Biochemist: The target is a four-helix bundle copper-binding protein from Streptomyces.

Target sequence: MTTVVEEMRRTHPVAPDPAVDDVLVRCVAACQSCEQACTACADACLGEDQADRLRTCIRLDQQCADVCHTTARLLIRHHDGHGGSLAGQAEQGAVRAQLEACALLCAACAQECERHAAHHAHCRVCAAACRSCEESCRALLATLEH

Starting binder: DSEELVEFLIEGGMDEWQEIFTALMDVYFDYAEENGGKPTFDEVVEAVLEEFPDVDEEHFEIIAARFKEIYYN

Computed backbone of the complex, before any changes:
């Protein structure tokens, strides 16, 4: 089933490299899922009887949700059509830096959620989404560095 | 091998990775909840292979290696 992001990328007047764009679209989906999972997990943590023991998880959930939100928006608009221009080089550098930051925060959030995953199912769900997003960001980063 | 994982994901393996990795996590954390400690890696692998008998062995090995790195190293 085709997502709206896939259709917007396919219909864009600047044609993307389809091999790169397949990885990019999947990374967007992983970031969007992780943003949603982290947003919901922070809220679920606040609903626990022992929410005070989940403060670090809530903080990392919020940070990871923010970085995943921004990463998805940056990637949706990213096009490799400007070649070696200064603006194109700056954009590529910013995208790589954002992907590195997103992978780091997803890994940190996953690690914290995993500390609670045996007893808080929402933390397990969030950790899985964060691990998927971490790996997807690293895969796209590897693709762009070639 | 991280190079193998990256190549697998680049070639369209992310949906399969998410499905199998989540199943590994579910077995691991269900065991931890019930028993207060972690299962062996072999116990997790056996349970997931039983759940997904048709999984591609090479794909599973790549995914499970990353799981082992995170939860057992």
């Amino acid at each position: 089933m085709t997502t709206v992001v896939e259709e917007m990328r396919r219909t864009h007047p600047v044609a993307p490299d389809p091999a790169v764009d397949d990885v990019l679209v999947r990374c967007v989906a992983a970031c969007q899922s992780c943003e949603q999972a982290c947003t919901a997990c922070a809220d679920a943590c606040l609903g626990e009887d022992q929410a005070d023991r989940l403060r670090t998880c809530i903080r990392l959930d919020q940070q990871c949700a923010d970085v995943c939100h921004t990463t998805a928006r940056l990637l949706i608009r990213h096009h490799d059509g400007h070649g070696g221009s200064l603006a194109g080089q700056a954009e590529q550098g910013a995208v790589r830096a954002q992907l590195e930051a997103c992978a780091l925060l997803c890994a940190a959030c996953a690690q914290e959620c995993e500390r609670h995953a045996a007893h808080h199912a929402h933390c397990r769900v969030c950790a899985a989404a964060c691990r998927s997003c971490e790996e997807s960001c690293r895969a796209l980063l590897a693709t762009l560095e070639h | 091998d991280s190079e193998e994982l990256v190549e697998f994901l680049i070639e369209g393996g992310m949906d399969e990775w998410q499905e199998i990795f989540t199943a590994l996590m579910d077995v691991y954390f269900d065991y931890a909840e019930e028993n207060g400690g972690k299962p062996t890696f072999d116990e997790v692998v056996e349970a997931v292979l039983e759940e997904f008998p048709d999984v591609d062995e090479e794909h599973f090995e790549i995914i499970a290696a990353r799981f082992k790195e995170i939860y057992y190293n």

Structural biologist: All structures and binding effects here are computed predictions, not measurements.

Biochemist: True or false: E33->Q with I70->D strengthens the binder's predicted binding.

Structural biologist: False; it gets much weaker, with no reliable placement. Originally, E33 rests against target A118 and I70 against target R131. Aspartate might complement arginine's charge, but it offers little nonpolar surface for its stalk.

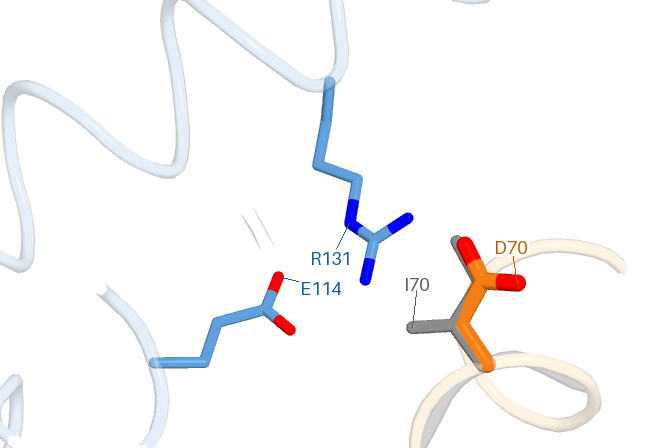
I70->D overlaid on the starting pose near target E114 and R131, with the old side chain gray, the new orange and target residues blue. The close-ups each come from a single predicted structure, whose polar contacts are dashed; the text follows the consensus of the predictions, so the two can differ.

Biochemist: Is predicted binding gained or reduced with M14->Y and Y71->L?

Structural biologist: Greatly reduced, and the pose is uncertain. M14 lies against target E135 and S136, while Y71 hydrogen-bonds to target E114. Leucine cannot make that bond, though either replacement could be responsible.

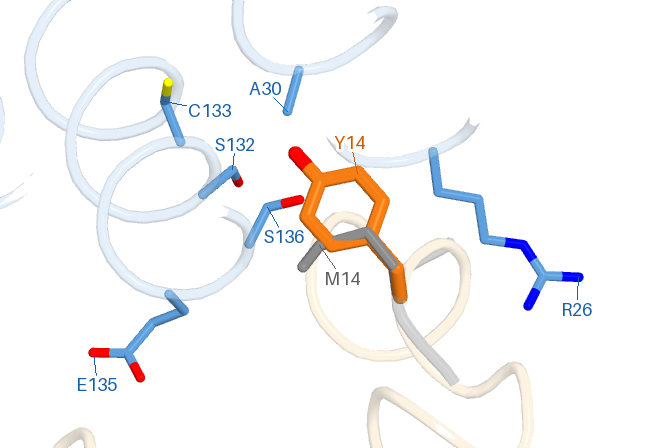
M14->Y overlaid near target R26, A30, E135 and S136.

Biochemist: Should I prioritize L5->V, M25->K and F29->V together?

Structural biologist: No; predicted binding falls sharply, without a dependable pose. L5 only grazes target E135, but M25 covers target A127 and A128, and F29 spans target E114, A117, A118 and R124. Adding charge and shrinking a side chain probably suit these alanine-rich patches poorly.

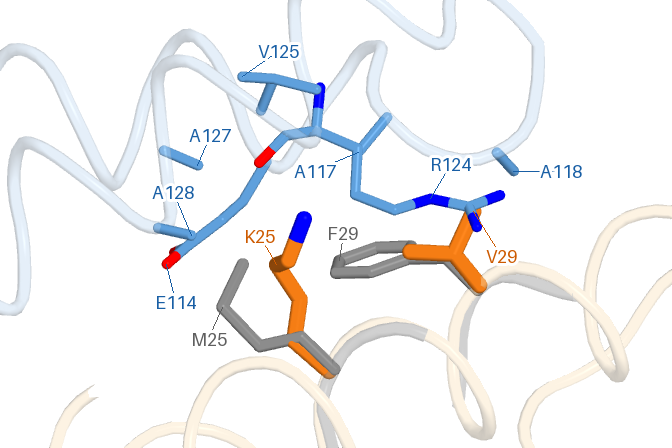
F29->V and M25->K overlaid near target A117, A118, A127 and A128.

Biochemist: Will E33->I with R66->K let the binder engage more strongly?

Structural biologist: No, far less strongly in the prediction, with no trustworthy placement. Isoleucine replaces the glutamate touching target A118. R66 forms salt bridges with target E134 and E135, and lysine keeps the charge but may bridge them less well.

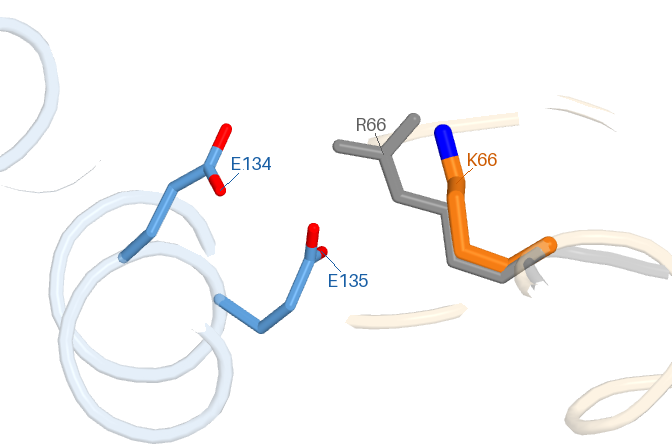
R66->K overlaid near target E134 and E135.

Biochemist: Is the D26->N, E33->G variant worth pursuing?

Structural biologist: Yes, it is predicted to bind better and becomes the current lead. Position 26 trades its salt bridge with target R124 for a glancing contact, and G33 merely brushes target A118 and H119. Those thinner contacts don't explain the gain.

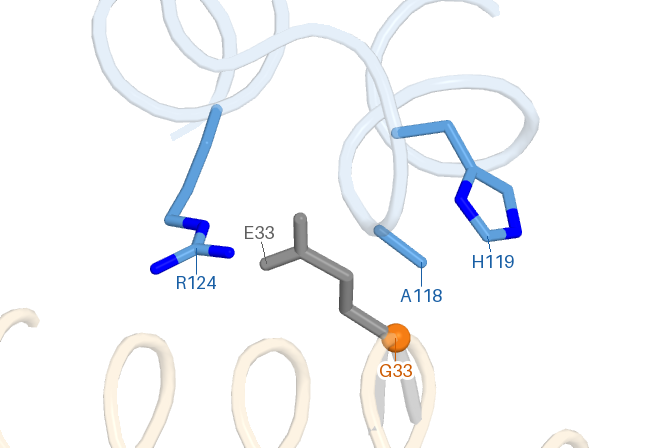
E33->G near target A118, H119 and R124.

Biochemist: True or false: adding L9->I and D30->T strengthens predicted binding.

Structural biologist: False; it weakens greatly, and the binder docks differently. Position 9 leaves target E135 and A139 for target L104 and A108. Threonine gives up D30's salt bridge to target R124, possibly releasing an anchor.

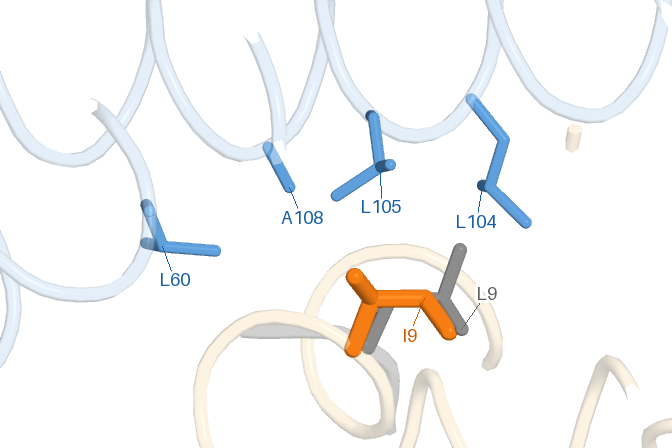
L9->I near target L104 and A108, with the old binder laid onto the new pose.

Biochemist: Is binding gained or reduced with Q18->I and A32->E?

Structural biologist: Much reduced, by prediction. Position 18 still touches target S132, and E32 meets target A118 more fully than alanine does. The contacts offer no clear cause, though a greasy group beside serine and a charge beside alanine may be mismatches.

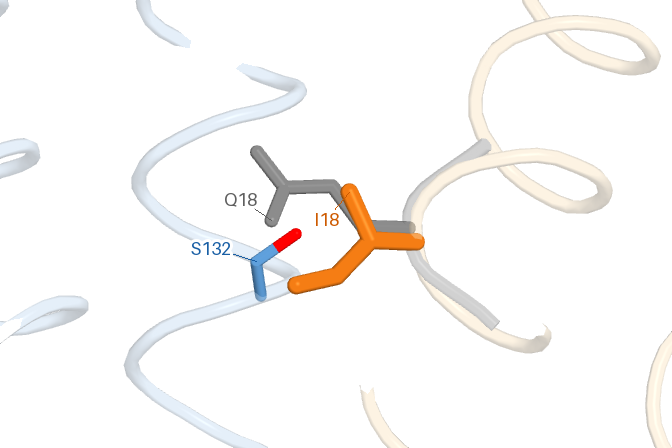
Q18->I beside target S132.

Biochemist: Should I prioritize V6->T, W17->F and F21->K?

Structural biologist: Yes; predicted binding rises, making this the current lead. T6 settles against target A139, which valine only skims. F17 keeps tryptophan's contact with target E135 but drops target R131 and S132. K21 retains phenylalanine's contact with target R131 and adds hydrogen bonds to target S132 and the A128 backbone. Those bonds plausibly help, but no replacement is tested alone.

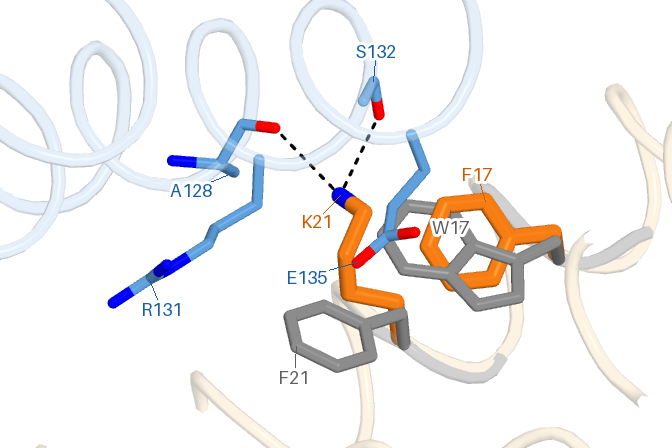
W17->F and F21->K near target A128, R131, S132 and E135.

Biochemist: Will L5->E, F29->A and R66->M make it engage more strongly?

Structural biologist: No, far less strongly as modelled, and its position is unresolved. Glutamate puts like charge where L5 now touches target E135, alanine removes the ring covering target A117 and A118, and methionine cannot form R66's salt bridges. Any could hurt.

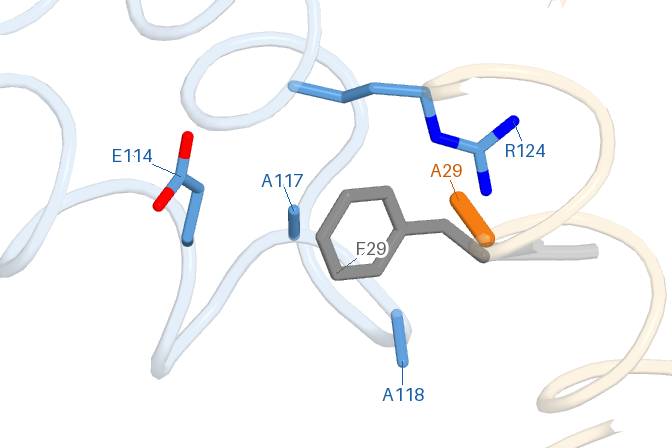
F29->A overlaid near target E114, A117, A118 and R124.

Biochemist: Is the M14->K, K21->E, F29->I variant worth pursuing?

Structural biologist: No, it is predicted to bind much worse, with no credible pose. Lysine brings charge to M14's contact with target S136, glutamate cannot donate K21's hydrogen bonds, and isoleucine lacks F29's broad face.

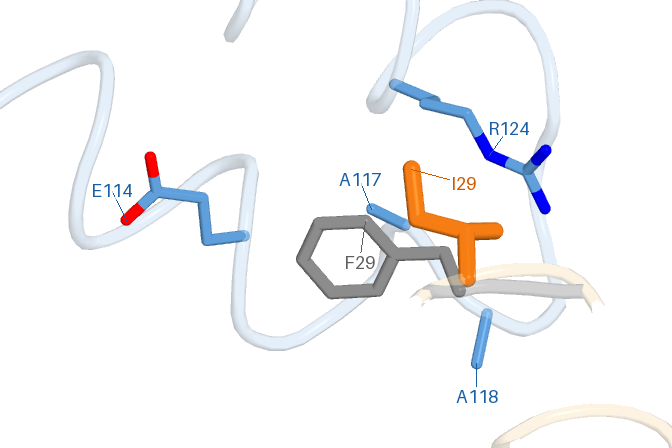
F29->I overlaid near target E114, A117, A118 and R124.

Biochemist: True or false: L5->Y, F17->Y and N26->D strengthen predicted binding.

Structural biologist: False; it drops steeply. Both tyrosines keep their predecessors' contact with target E135, and Y5 adds a hydrogen bond there. D26 turns asparagine's hydrogen bond with target R124 back into a salt bridge. Binder K21 stops resting against target S132, but the contacts hardly explain so large a fall.

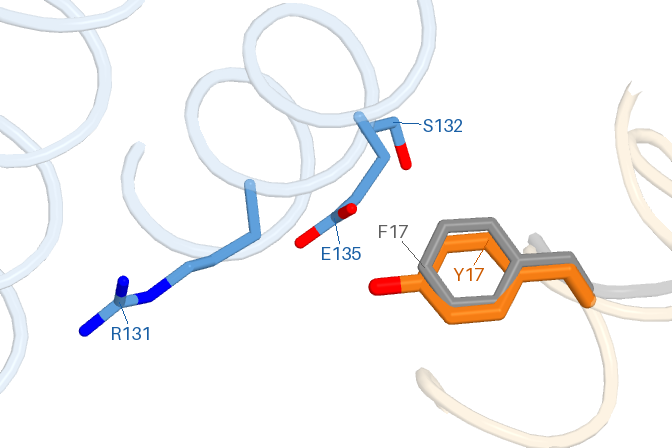
F17->Y near target R131, S132 and E135.

Biochemist: Is predicted binding gained or reduced with M14->F and V55->I?

Structural biologist: Heavily reduced, with no convincing placement. Phenylalanine replaces the methionine against target S136, while V55 sits in a binder loop without lasting target contact. The cause is unclear.

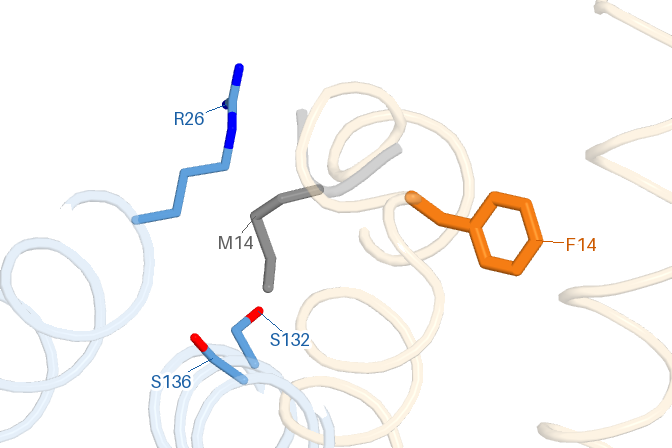
M14->F overlaid near target R26, S132 and S136.

Biochemist: Should I prioritize K21->F with N35->H?

Structural biologist: No; expected binding falls a long way, and the pose shifts. F21 touches target R131 but loses lysine's hydrogen bonds to target A128 and S132. Neither residue at 35 steadily contacts the target, so the lost bonds are the likelier cause.

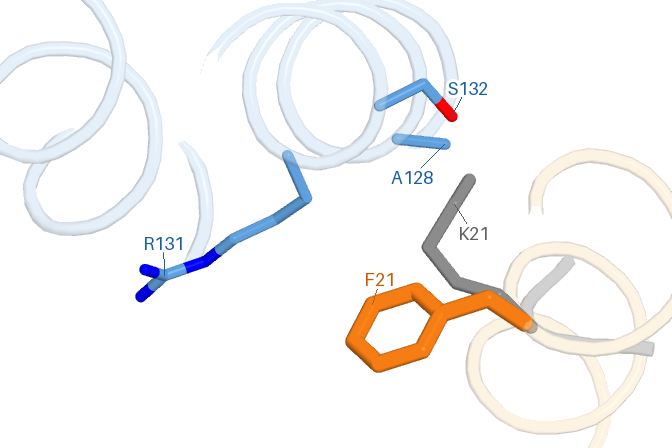
K21->F near target A128, R131 and S132.

Biochemist: Will D30->V, A32->V and G33->D let it engage more strongly?

Structural biologist: No, much less strongly in the model. V32 and D33 press against target A118, previously just brushed, while V30 loses the salt bridge to target R124. As with threonine there, the missing charge may matter.

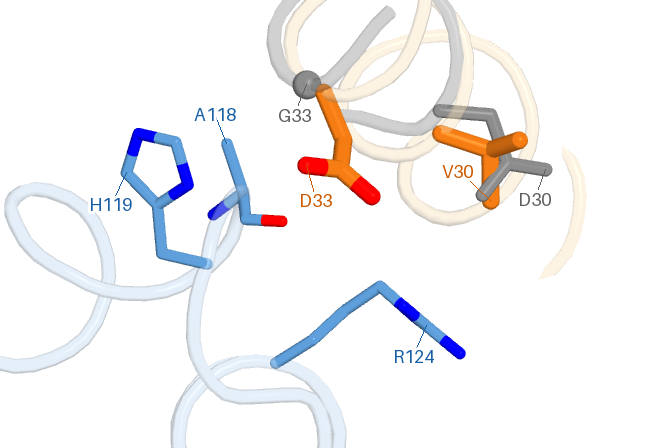
G33->D and D30->V near target A118, H119 and R124.

Biochemist: Is the L9->I, M14->F variant worth pursuing?

Structural biologist: Yes, it is predicted to bind better and becomes the current lead. I9 keeps leucine's contacts with target E135 and A139. F14 extends beyond target S136 to R26, A30 and S132, its ring apparently covering more than methionine can, and binder Q18 gains a hydrogen bond to target S132. Both replacements appear in poorer designs earlier, so the combination seems to matter.

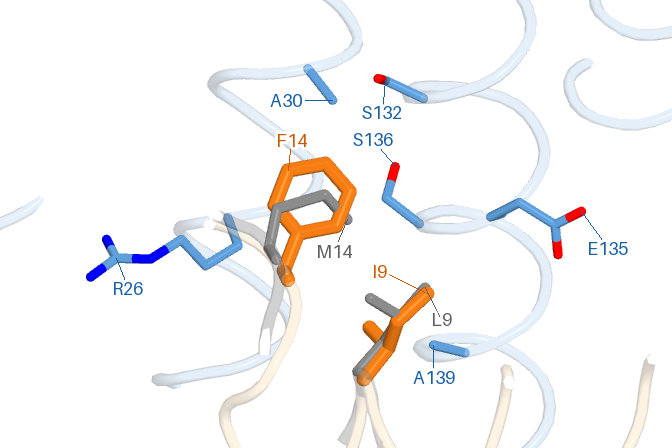
M14->F and L9->I near target R26, A30, S136 and A139.

Biochemist: True or false: L5->E with F17->Y strengthens predicted binding.

Structural biologist: False; it weakens greatly. Y17 adds a hydrogen bond to target E135, but E5 puts negative charge beside that same glutamate, and binder F14 loses target A30 and S132. Repulsion and poorer packing may outweigh the new bond.

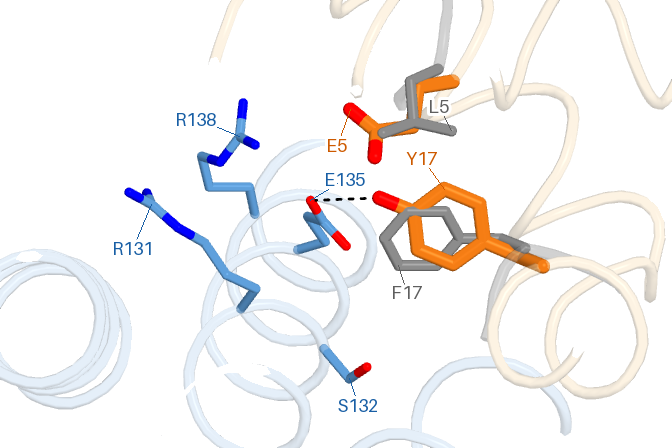
F17->Y and L5->E near target R131, E135 and R138.

Biochemist: Which design is best overall?

Structural biologist: The one carrying V6->T, L9->I, M14->F, W17->F, F21->K, D26->N and E33->G. It is predicted to bind far better than the start, with a confidently modelled interface.

Final binder: DSEELTEFIIEGGFDEFQEIKTALMNVYFDYAGENGGKPTFDEVVEAVLEEFPDVDEEHFEIIAARFKEIYYN

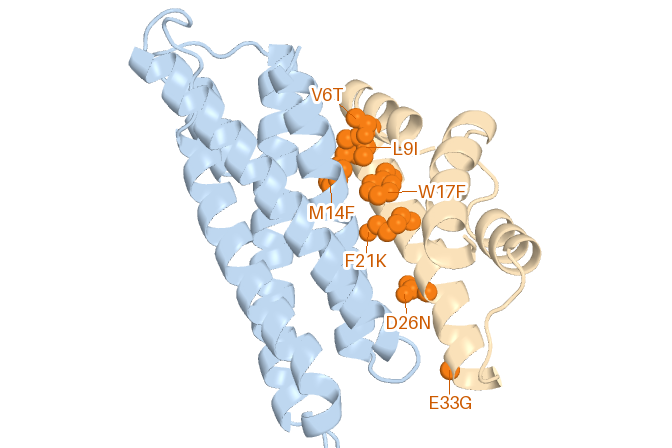
The final complex, with the target pale blue, the binder pale orange and side chains differing from the start as orange spheres.

Biochemist: What does this target want from a binder?

Structural biologist: The predictions favor nonpolar coverage anchored by polar pairs. On the binder, L5, I9 and F17 cover target E135, while T6 and I10 meet target A139. Aromatic F14 spans target R26 to S136, M25 and F29 cover the target's alanine patches, and I70 lies against target R131.

Hydrogen-bonding K21 and Q18 suit target S132. Acidic D15 pairs with target R26, D30 and neutral N26 with target R124, R66 with target E134 and E135, and Y71's hydroxyl with target E114.

They favor keeping 32 and 33 small, and avoiding a smaller side chain at 29, an acid at 5, tyrosine at 17, or loss of the positive charge at 21 or the negative charge at 30. Every design combines replacements, so each single-position preference remains an inference.